# Mutating a minibinder against a DUF4350 domain-containing protein

The starting design was a 90-residue minibinder that lay with its first two helices against its target, a DUF4350 domain-containing protein from unclassified Theionarchaea.

Starting design: MVDEFEVFHRAGGLESPKVPKSGRELNRILVEAAIDPSSISKEEVLEASKEFAKLVKENVKDPEIIIAAKMLLKLVAKQFPEIKEEIEKL

Target: MILFDESHNEFCSISGIKKRRTYTTWKERIEHHGLAHVRSRKAFKKQLKEVQVIIFAEPHSYFSLEETRALFDFVLQGKSLIFIGNHHNTPRYYSYGCNEILNVISNPFGIRFNTDEVVFSQGNAITTFADHPVCKNIDLLHYWRGCSLTLLRLRKSRTTEIAFGSRHDASEVYRKAPVVAAVYEGEGKIFCLGDSSVWADSREPLEDDNFLFAENVIQWALQ

The predicted pose of the binder on its target:
Amino acid sequence: MILFDESHNEFCSISGIKKRRTYTTWKERIEHHGLAHVRSRKAFKKQLKEVQVIIFAEPHSYFSLEETRALFDFVLQGKSLIFIGNHHNTPRYYSYGCNEILNVISNPFGIRFNTDEVVFSQGNAITTFADHPVCKNIDLLHYWRGCSLTLLRLRKSRTTEIAFGSRHDASEVYRKAPVVAAVYEGEGKIFCLGDSSVWADSREPLEDDNFLFAENVIQWALQ
Amino acid sequence: MVDEFEVFHRAGGLESPKVPKSGRELNRILVEAAIDPSSISKEEVLEASKEFAKLVKENVKDPEIIIAAKMLLKLVAKQFPEIKEEIEKL
Repeated sequence: MILFDESHNEFCSISGIKKRRTYTTWKERIEHHGLAHVRSRKAFKKQLKEVQVIIFAEPHSYFSLEETRALFDFVLQGKSLIFIGNHHNTPRYYSYGCNEILNVISNPFGIRFNTDEVVFSQGNAITTFADHPVCKNIDLLHYWRGCSLTLLRLRKSRTTEIAFGSRHDASEVYRKAPVVAAVYEGEGKIFCLGDSSVWADSREPLEDDNFLFAENVIQWALQ
Repeated sequence: MVDEFEVFHRAGGLESPKVPKSGRELNRILVEAAIDPSSISKEEVLEASKEFAKLVKENVKDPEIIIAAKMLLKLVAKQFPEIKEEIEKL
């Protein structure tokens, strides 16, 4: 079962809430994999035992200490997290940016969401990908305003750069900064995407592979 | 002693825009040191700890971030017994 979290003031929503970034096409493309949805922290904790993948799409409320422990254990038990950040750790209308919240978990496992922005000057398109299962049949991702990622090389963790910004020096770490990355911890996985617009409902029809990429990521996270 | 899950729980605040850019790189180094002390020398970690403590003292007013910084330094100190007292003074 896949859990889409909405219990941490996420800006992204599968319910089509007009004041938030809507993920209804994403929901439709992946719901055949057994999608669950949660809006309260109490229900979130109850569902963890039945869940294999959790998505946090631009959260703006900090995890409780008990939630932090549970998410570490979730990964160590061989399950998967999908983390979606934003440019500049932007807090929107909240006290906390989503990147600092996500980094609570991703940073100790080897991936940091940076406080920066990657800007594509030529149509907001990523065409540079690693040889990775999530990139199967992916030729182009539309990427708008997101952050770069810093990959920490840890003895027990394996990080993989998956997709890259091509022209921008937004990351102080890399000339060609990764904008999508993943880490393994045994059988556990964390997938990191620096832009919450990549899977948002399209504002206009675009020829891109964004929702095919979402299917690939979910299929990979379930393995 | 320091609960490592509480340290990591609070350390997200060290990535805040309220922390200068150089402090975010020092945070990365110290988190790596706390997780895998064999990846860094005690001399490097002491210098990073000193710079980090100074940077937070000079630039950060948010008490949650100050607490997060102190807790990360305590976890790092635990991993490096030869310089533990030097780090804990910061």

All structures and binding outcomes here were computed, and none was measured.

On the binder's first helix, Phe5 rested against target Arg69 and Phe72, and Phe8 against target Phe72 and Pro108. Binder His9 hydrogen-bonded to target Thr68, while binder Asp3 formed a salt bridge with target Arg69. From the second helix, Arg28, Glu32 and Ile35 reached a target patch comprising Pro108, Arg112, Leu152 and Leu154. This design served as the first lead.

## Round 1: Glu6Trp, His9Ile, Arg28Glu

Binder Glu6 grazed target Leu65, His9 touched target Ser64, Leu65 and Thr68, and Arg28 met target Arg112 and Leu152. The predicted consequence of these mutations for complex formation was a loss. The variant could not be placed reliably. Isoleucine cannot make histidine's hydrogen bond, one possible cause among three changes.

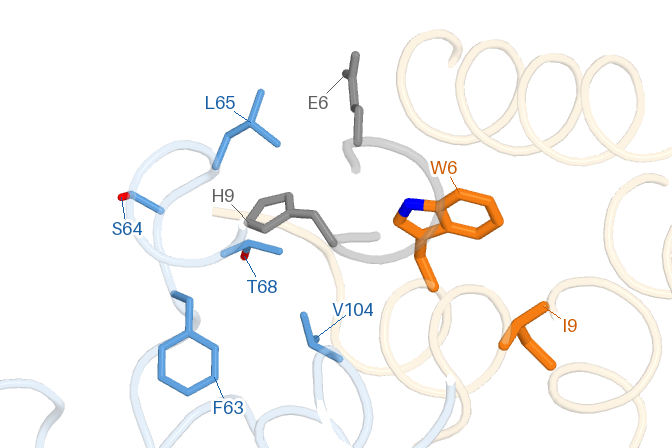
His9Ile and Glu6Trp overlaid on the earlier pose, with old side chains gray, new ones orange, and target residues, including Leu65 and Thr68, blue. In every panel, a dashed line is a polar contact in that particular model; some don't hold up in repeat predictions, and the text doesn't count them.

## Round 2: His9Thr, Arg28Leu, Asp36Val

Binder His9 and Arg28 changed again, along with Asp36, which brushed target Arg155. The computed expectation was that the trio weakened binding. No dependable complex emerged. Threonine can hydrogen-bond, but may have been too short to reach target Thr68.

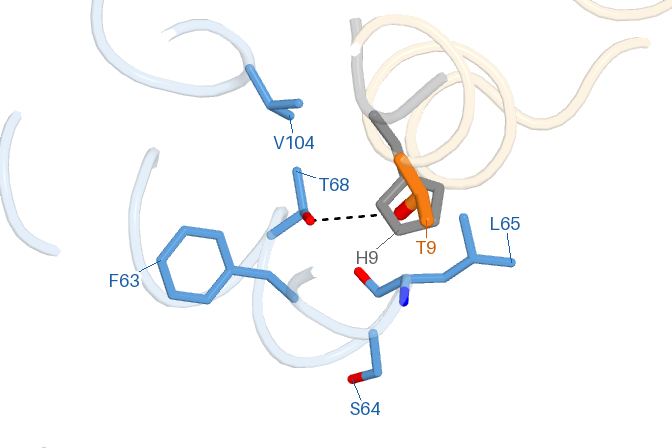
His9Thr beside target Ser64, Leu65 and Thr68.

## Round 3: Phe8Trp, Gly12Asn, Glu15Gln, Arg28Glu

Besides binder Phe8 and Arg28, this set replaced Gly12, lightly touching target Tyr62 and Val104, and Glu15, resting on target Glu100. After these mutations, the binder was predicted to hold on more loosely than the current lead. Its placement was uncertain. Any benefit from an opposite charge near target Arg112 was apparently outweighed.

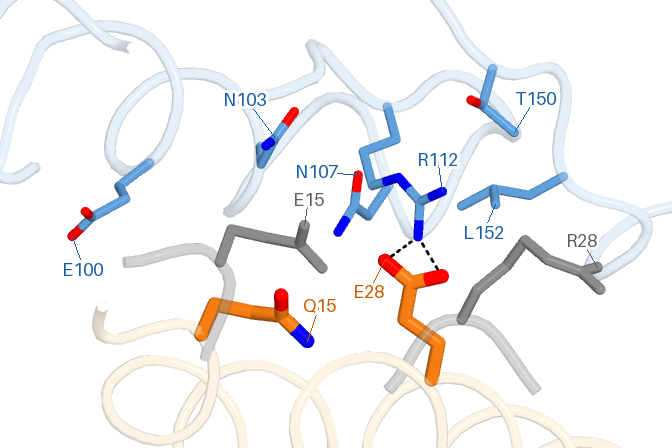
Arg28Glu and Glu15Gln with target Glu100, Arg112 and Leu152.

## Round 4: Phe8Gly

The ring of binder Phe8 lay against target Phe72 and Pro108. When it came to Phe8Gly alone, modelled binding got worse. The pose was unresolved. In this background, losing the ring probably cost hydrophobic contact, and glycine may also have loosened the helix.

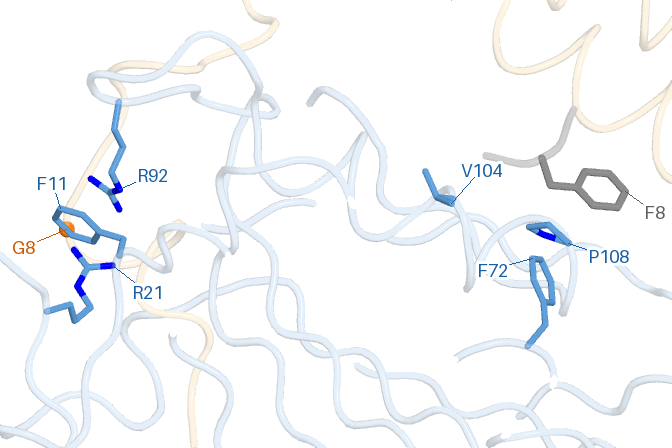
Phe8Gly overlaid on the earlier pose, with target Phe72, Val104 and Pro108.

## Round 5: Phe8Tyr, His9Tyr, Arg28Lys, Asp36Glu

The four original binder residues faced target Phe72, Thr68, Arg112 and Arg155, respectively. For complex formation, the computed result was a loss. Without a trustworthy structure the cause stayed open, although adjacent tyrosines might have crowded the interface.

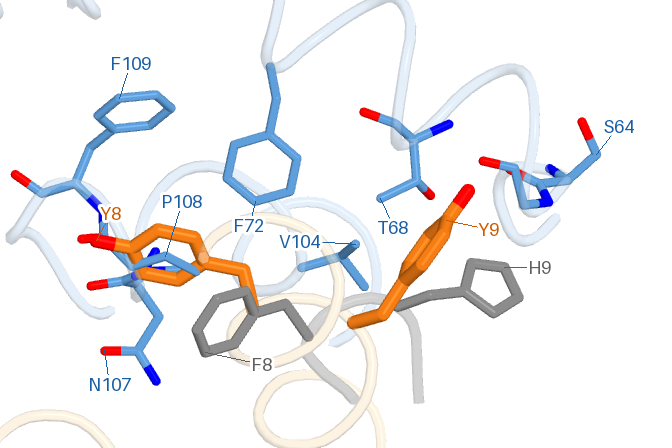
His9Tyr and Phe8Tyr overlaid on the earlier pose, with target Thr68, Phe72 and Pro108.

## Round 6: Phe5Ala, Gly13Asn, Asp36His

Binder Phe5 covered target Arg69 and Phe72, Gly13 made a backbone hydrogen bond to target Tyr62, and Asp36 skimmed target Arg155. The prediction was that these mutations weakened binding. No clear arrangement was found. Trimming Phe5 to alanine plausibly sacrificed useful nonpolar surface.

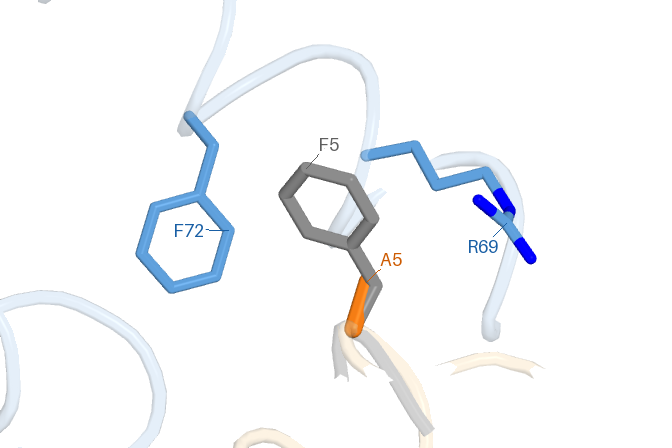
Phe5Ala overlaid on the earlier pose, with target Arg69 and Phe72.

## Round 7: Lys21Asp

Lys21, on the binder's second helix, had no persistent target contact. After Lys21Asp, the modelled grip was looser than the current lead's. The pose became uncertain, and no lost contact explained why.

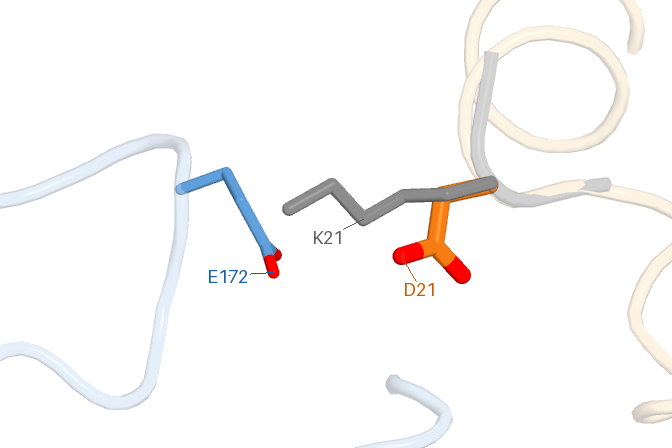
Lys21Asp overlaid on the earlier pose, with target Glu172.

## Round 8: Phe8Gly, His9Tyr, Gly13Ala, Asn27Met

Binder Phe8 lay on target Phe72 and Pro108, His9 and Gly13 bonded to target Thr68 and Tyr62, respectively, and Asn27 grazed target Asn107. With this combination, predicted binding got far better, and the variant became the current lead.

The binder shifted. Its Tyr9 hydrogen-bonded to the backbone of target Phe63 and Leu65 and nestled among target Ser64, Leu65, Thr68 and Val104. Binder Gly8 and Ala13 made only light contact, and Met27 nothing steady. Binder Phe5 extended onto target Thr68 and Pro108, and Ser16 gained a hydrogen bond to target Glu100. Meanwhile, binder Glu15, Glu32 and Ile35 left target Glu100, Leu152 and Pro108, respectively.

Phe8Gly had lost alone, and His9Tyr had lost in a set that kept a ring at position 8. Perhaps removing that ring let the helix settle where tyrosine fitted, but no single mutation could take the credit.

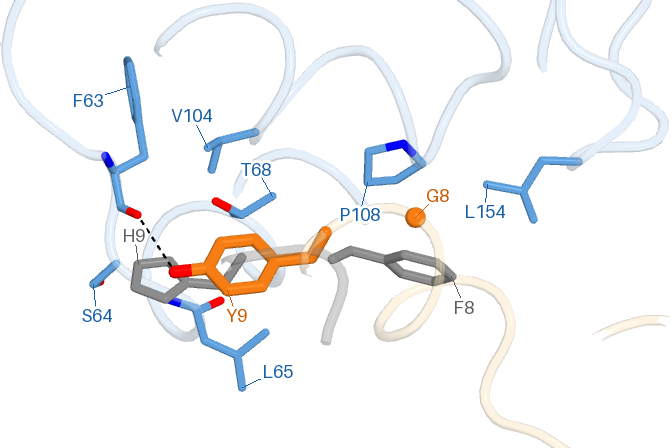
His9Tyr and Phe8Gly with target Phe63, Leu65, Thr68, Val104 and Pro108.

## Round 9: Glu15His

Glu15, in a binder loop, now touched target Asn103 and formed a salt bridge with target Arg112. The predicted effect of Glu15His on complex formation was a large loss. No reliable pose remained. Histidine, usually neutral, probably could not replace the carboxylate as a partner for arginine.

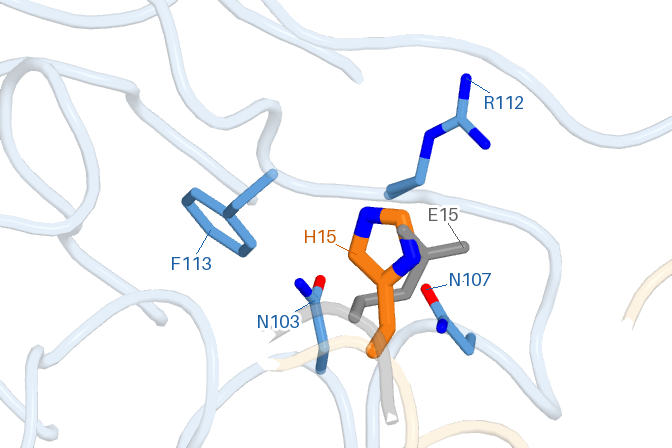
Glu15His with target Asn103, Asn107 and Arg112.

## Round 10: Gly12Tyr, Ala13Phe, Arg28His

Binder Gly12 skimmed target Glu100, Asn103, Val104 and Asn107, Ala13 brushed target Tyr62 and Val104, and Arg28 sat near target Arg112. These mutations were expected to weaken binding greatly. The complex was poorly defined. Light contact need not mean spare room, and the two rings may have pushed the helix away.

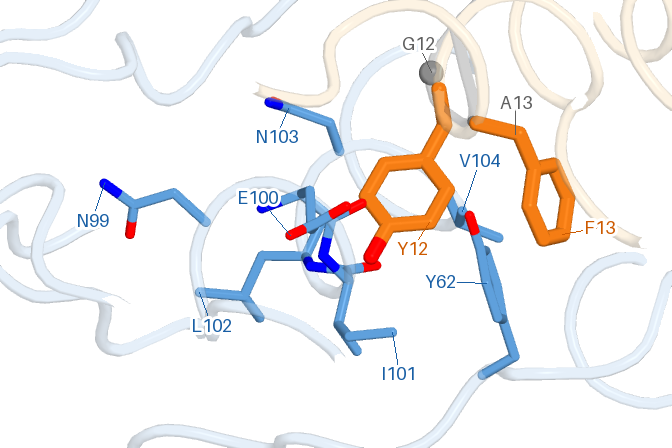
Gly12Tyr and Ala13Phe overlaid on the earlier pose, with target Tyr62, Glu100, Asn103 and Val104.

## Round 11: Asp3Glu, Pro17Ile, Lys18Ser

Binder Asp3 paired with target Arg69, and Pro17 leaned on target Glu100. Binder Lys18 formed a salt bridge with that glutamate, touched target Tyr96 and bonded to the backbone of target Ser95. After these mutations, the predicted hold was far looser than the current lead's. No convincing placement emerged. Serine lacks lysine's charge and reach, and losing proline may have slackened the loop.

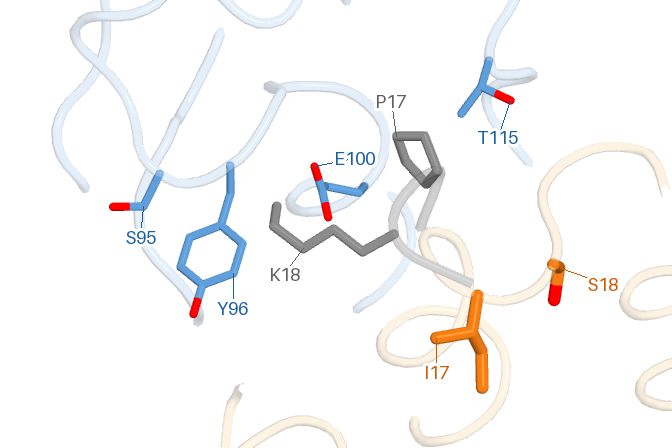
Lys18Ser and Pro17Ile overlaid on the earlier pose, with target Ser95, Tyr96 and Glu100.

## Round 12: Ala13Ser, Ser16Asn, Arg28Lys

Binder Ala13 lay by target Tyr62 and Val104, Ser16 hydrogen-bonded to target Glu100, and Arg28 neighbored target Arg112. As for this set, computed binding got far worse. Its contacts could not be established, but the longer asparagine may have disturbed a bond that suited serine.

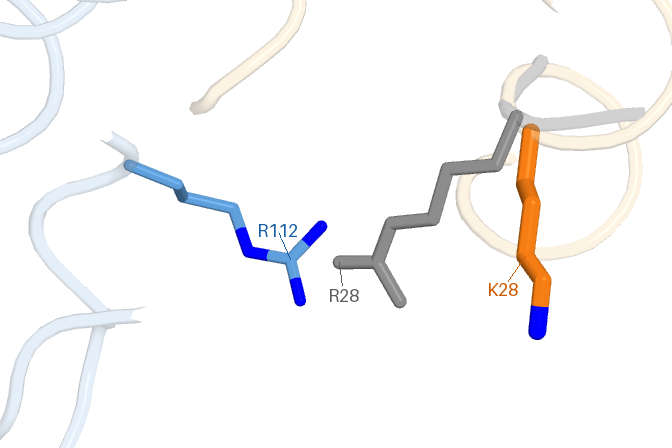
Arg28Lys overlaid on the earlier pose, with target Arg112.

## Round 13: Ala34Ile

Ala34, on the binder's second helix, made no lasting target contact. The modelled consequence of Ala34Ile for complex formation was a gain, and it was carried into the current lead. Ile34 had no steady target partner either, but binder Glu4 gained a salt bridge with target Arg155. The effect was presumably indirect, perhaps through the binder's own packing.

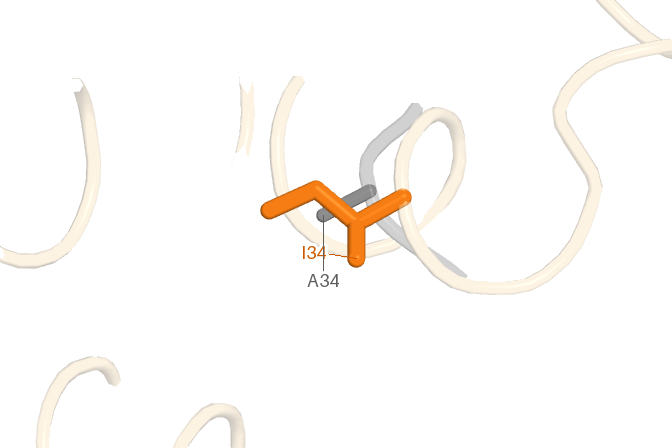
Ala34Ile, with no target residue near enough to draw.

## Round 14: Tyr9His

Binder Tyr9 bonded to the target backbone at Phe63 and Leu65. The prediction was that restoring histidine weakened binding. His9 still touched target Thr68 and Val104 but made neither bond. Elsewhere, binder Lys18 left target Tyr96, and binder Arg28 settled against target Arg112. Tyrosine's longer reach seemed useful in this background.

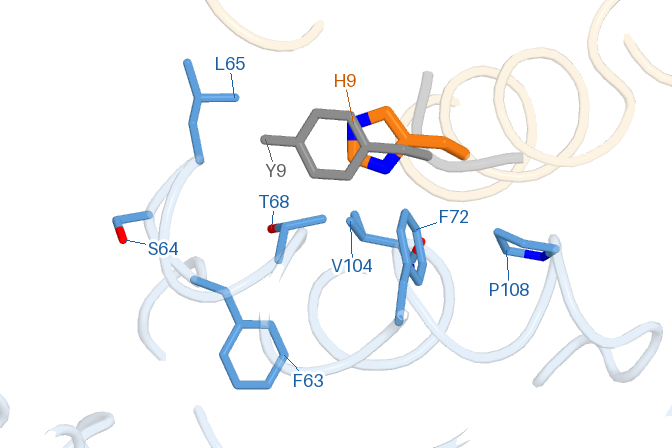
Tyr9His with target Phe63, Leu65, Thr68 and Val104.

## Round 15: Arg28Lys, Ile35Lys, Asp62Ser

Binder Arg28 lay near target Arg112, Ile35 touched target Leu154, and Asp62 hydrogen-bonded from a loop to target Tyr96. After these mutations, the binder was predicted to cling far more loosely than the current lead. Its position was unresolved. Either adding charge to a hydrophobic contact or removing the carboxylate could have contributed.

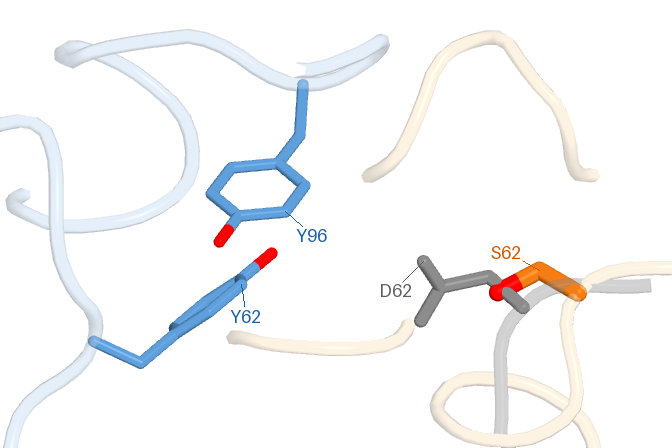
Asp62Ser with target Tyr62 and Tyr96.

## Round 16: Phe5Trp, Tyr9His, Ser16Pro

Binder Phe5 sat among target Leu65, Thr68, Arg69, Phe72 and Pro108, Tyr9 bonded to the target backbone, and Ser16 to target Glu100. When it came to these three, modelled binding got far worse. No credible pose was obtained. Tryptophan may have been too bulky, and proline cannot donate serine's hydrogen bond.

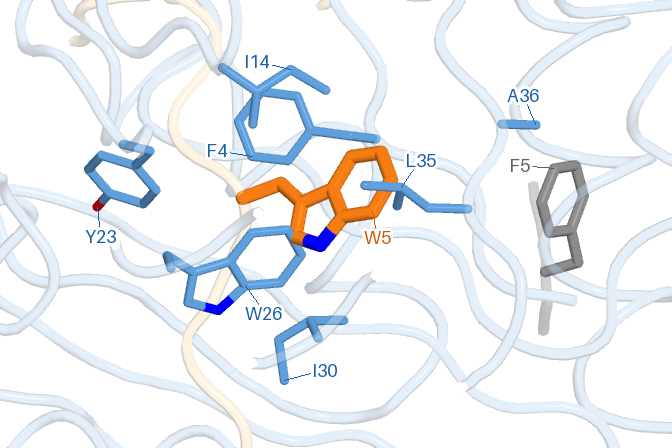
Phe5Trp overlaid on the earlier pose, with target residues including Tyr23, Trp26 and Ile30.

## Round 17: Tyr9His, Arg10Trp, Ile67Lys

Binder Tyr9 bonded to target Phe63 and Leu65, Arg10 grazed target Leu65, and Ile67, on the fourth helix, had no regular target contact. The predicted consequence for complex formation was a gain, making this variant the current lead.

His9 now hydrogen-bonded to target Thr68 and touched target Ser64, Leu65 and Val104. Binder Trp10 only brushed target Leu65, and Lys67 found no steady partner. Binder Glu6 and Pro17 gained contacts with target Leu65 and Thr115, respectively, and binder Arg24 formed a salt bridge with target Glu172. Binder Phe5 and Lys18 lost contact with target Pro108 and Tyr96, respectively. Since Tyr9His alone had lost, one or both of its companions probably made the difference, though their own contacts did not show how.

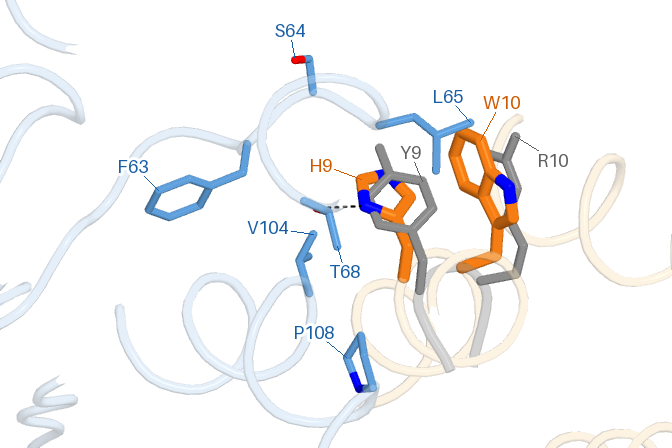
Tyr9His and Arg10Trp with target Ser64, Leu65, Thr68 and Val104.

## The resulting design

The best design came from round 17 and was predicted to bind far better than the start, with a confidently modelled interface. It carried Phe8Gly, Arg10Trp, Gly13Ala, Asn27Met, Ala34Ile and Ile67Lys, with position 9 back at histidine.

Final design: MVDEFEVGHWAGALESPKVPKSGRELMRILVEAIIDPSSISKEEVLEASKEFAKLVKENVKDPEIIKAAKMLLKLVAKQFPEIKEEIEKL

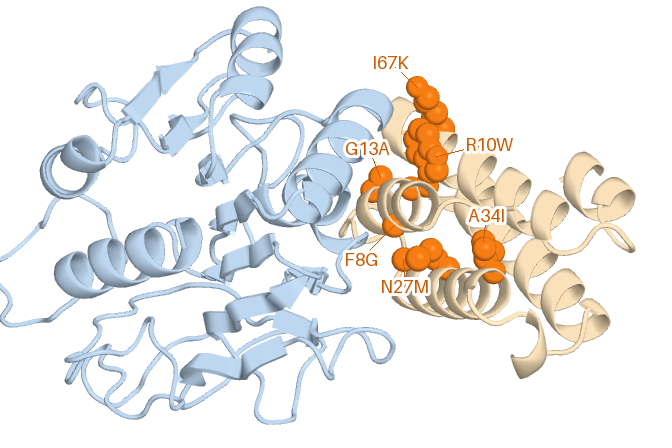
The whole final complex, with the target pale blue, the binder pale orange and side chains differing from the start as orange spheres.

## What this target wanted from a binder

The predictions favored a first helix presenting Phe5 to target Leu65, Thr68, Arg69 and Phe72, with a hydrogen-bonding ring at position 9. Tyrosine beat histidine in the direct comparison, yet histidine served alongside Trp10 and Lys67. Small residues were favored at binder positions 12 and 13, and glycine at 8 only in combination. Isoleucine at 34 helped without steady target contact.

The favored binder loop offered acidic Glu15 to target Arg112, and small polar Ser16, rigid Pro17 and basic Lys18 to target Glu100. Around it, binder Asp62 and Glu64 met target Tyr96, while binder Asp3, Glu4 and Arg24 paired with target Arg69, Arg155 and Glu172, respectively.

Single mutations argued against histidine at binder position 15 and aspartate at 21. With less certainty, because mutations came together, the predictions also disfavored resizing Phe5, placing rings at 12 and 13, and disturbing the binder's loop contacts at 16 to 18 and 62.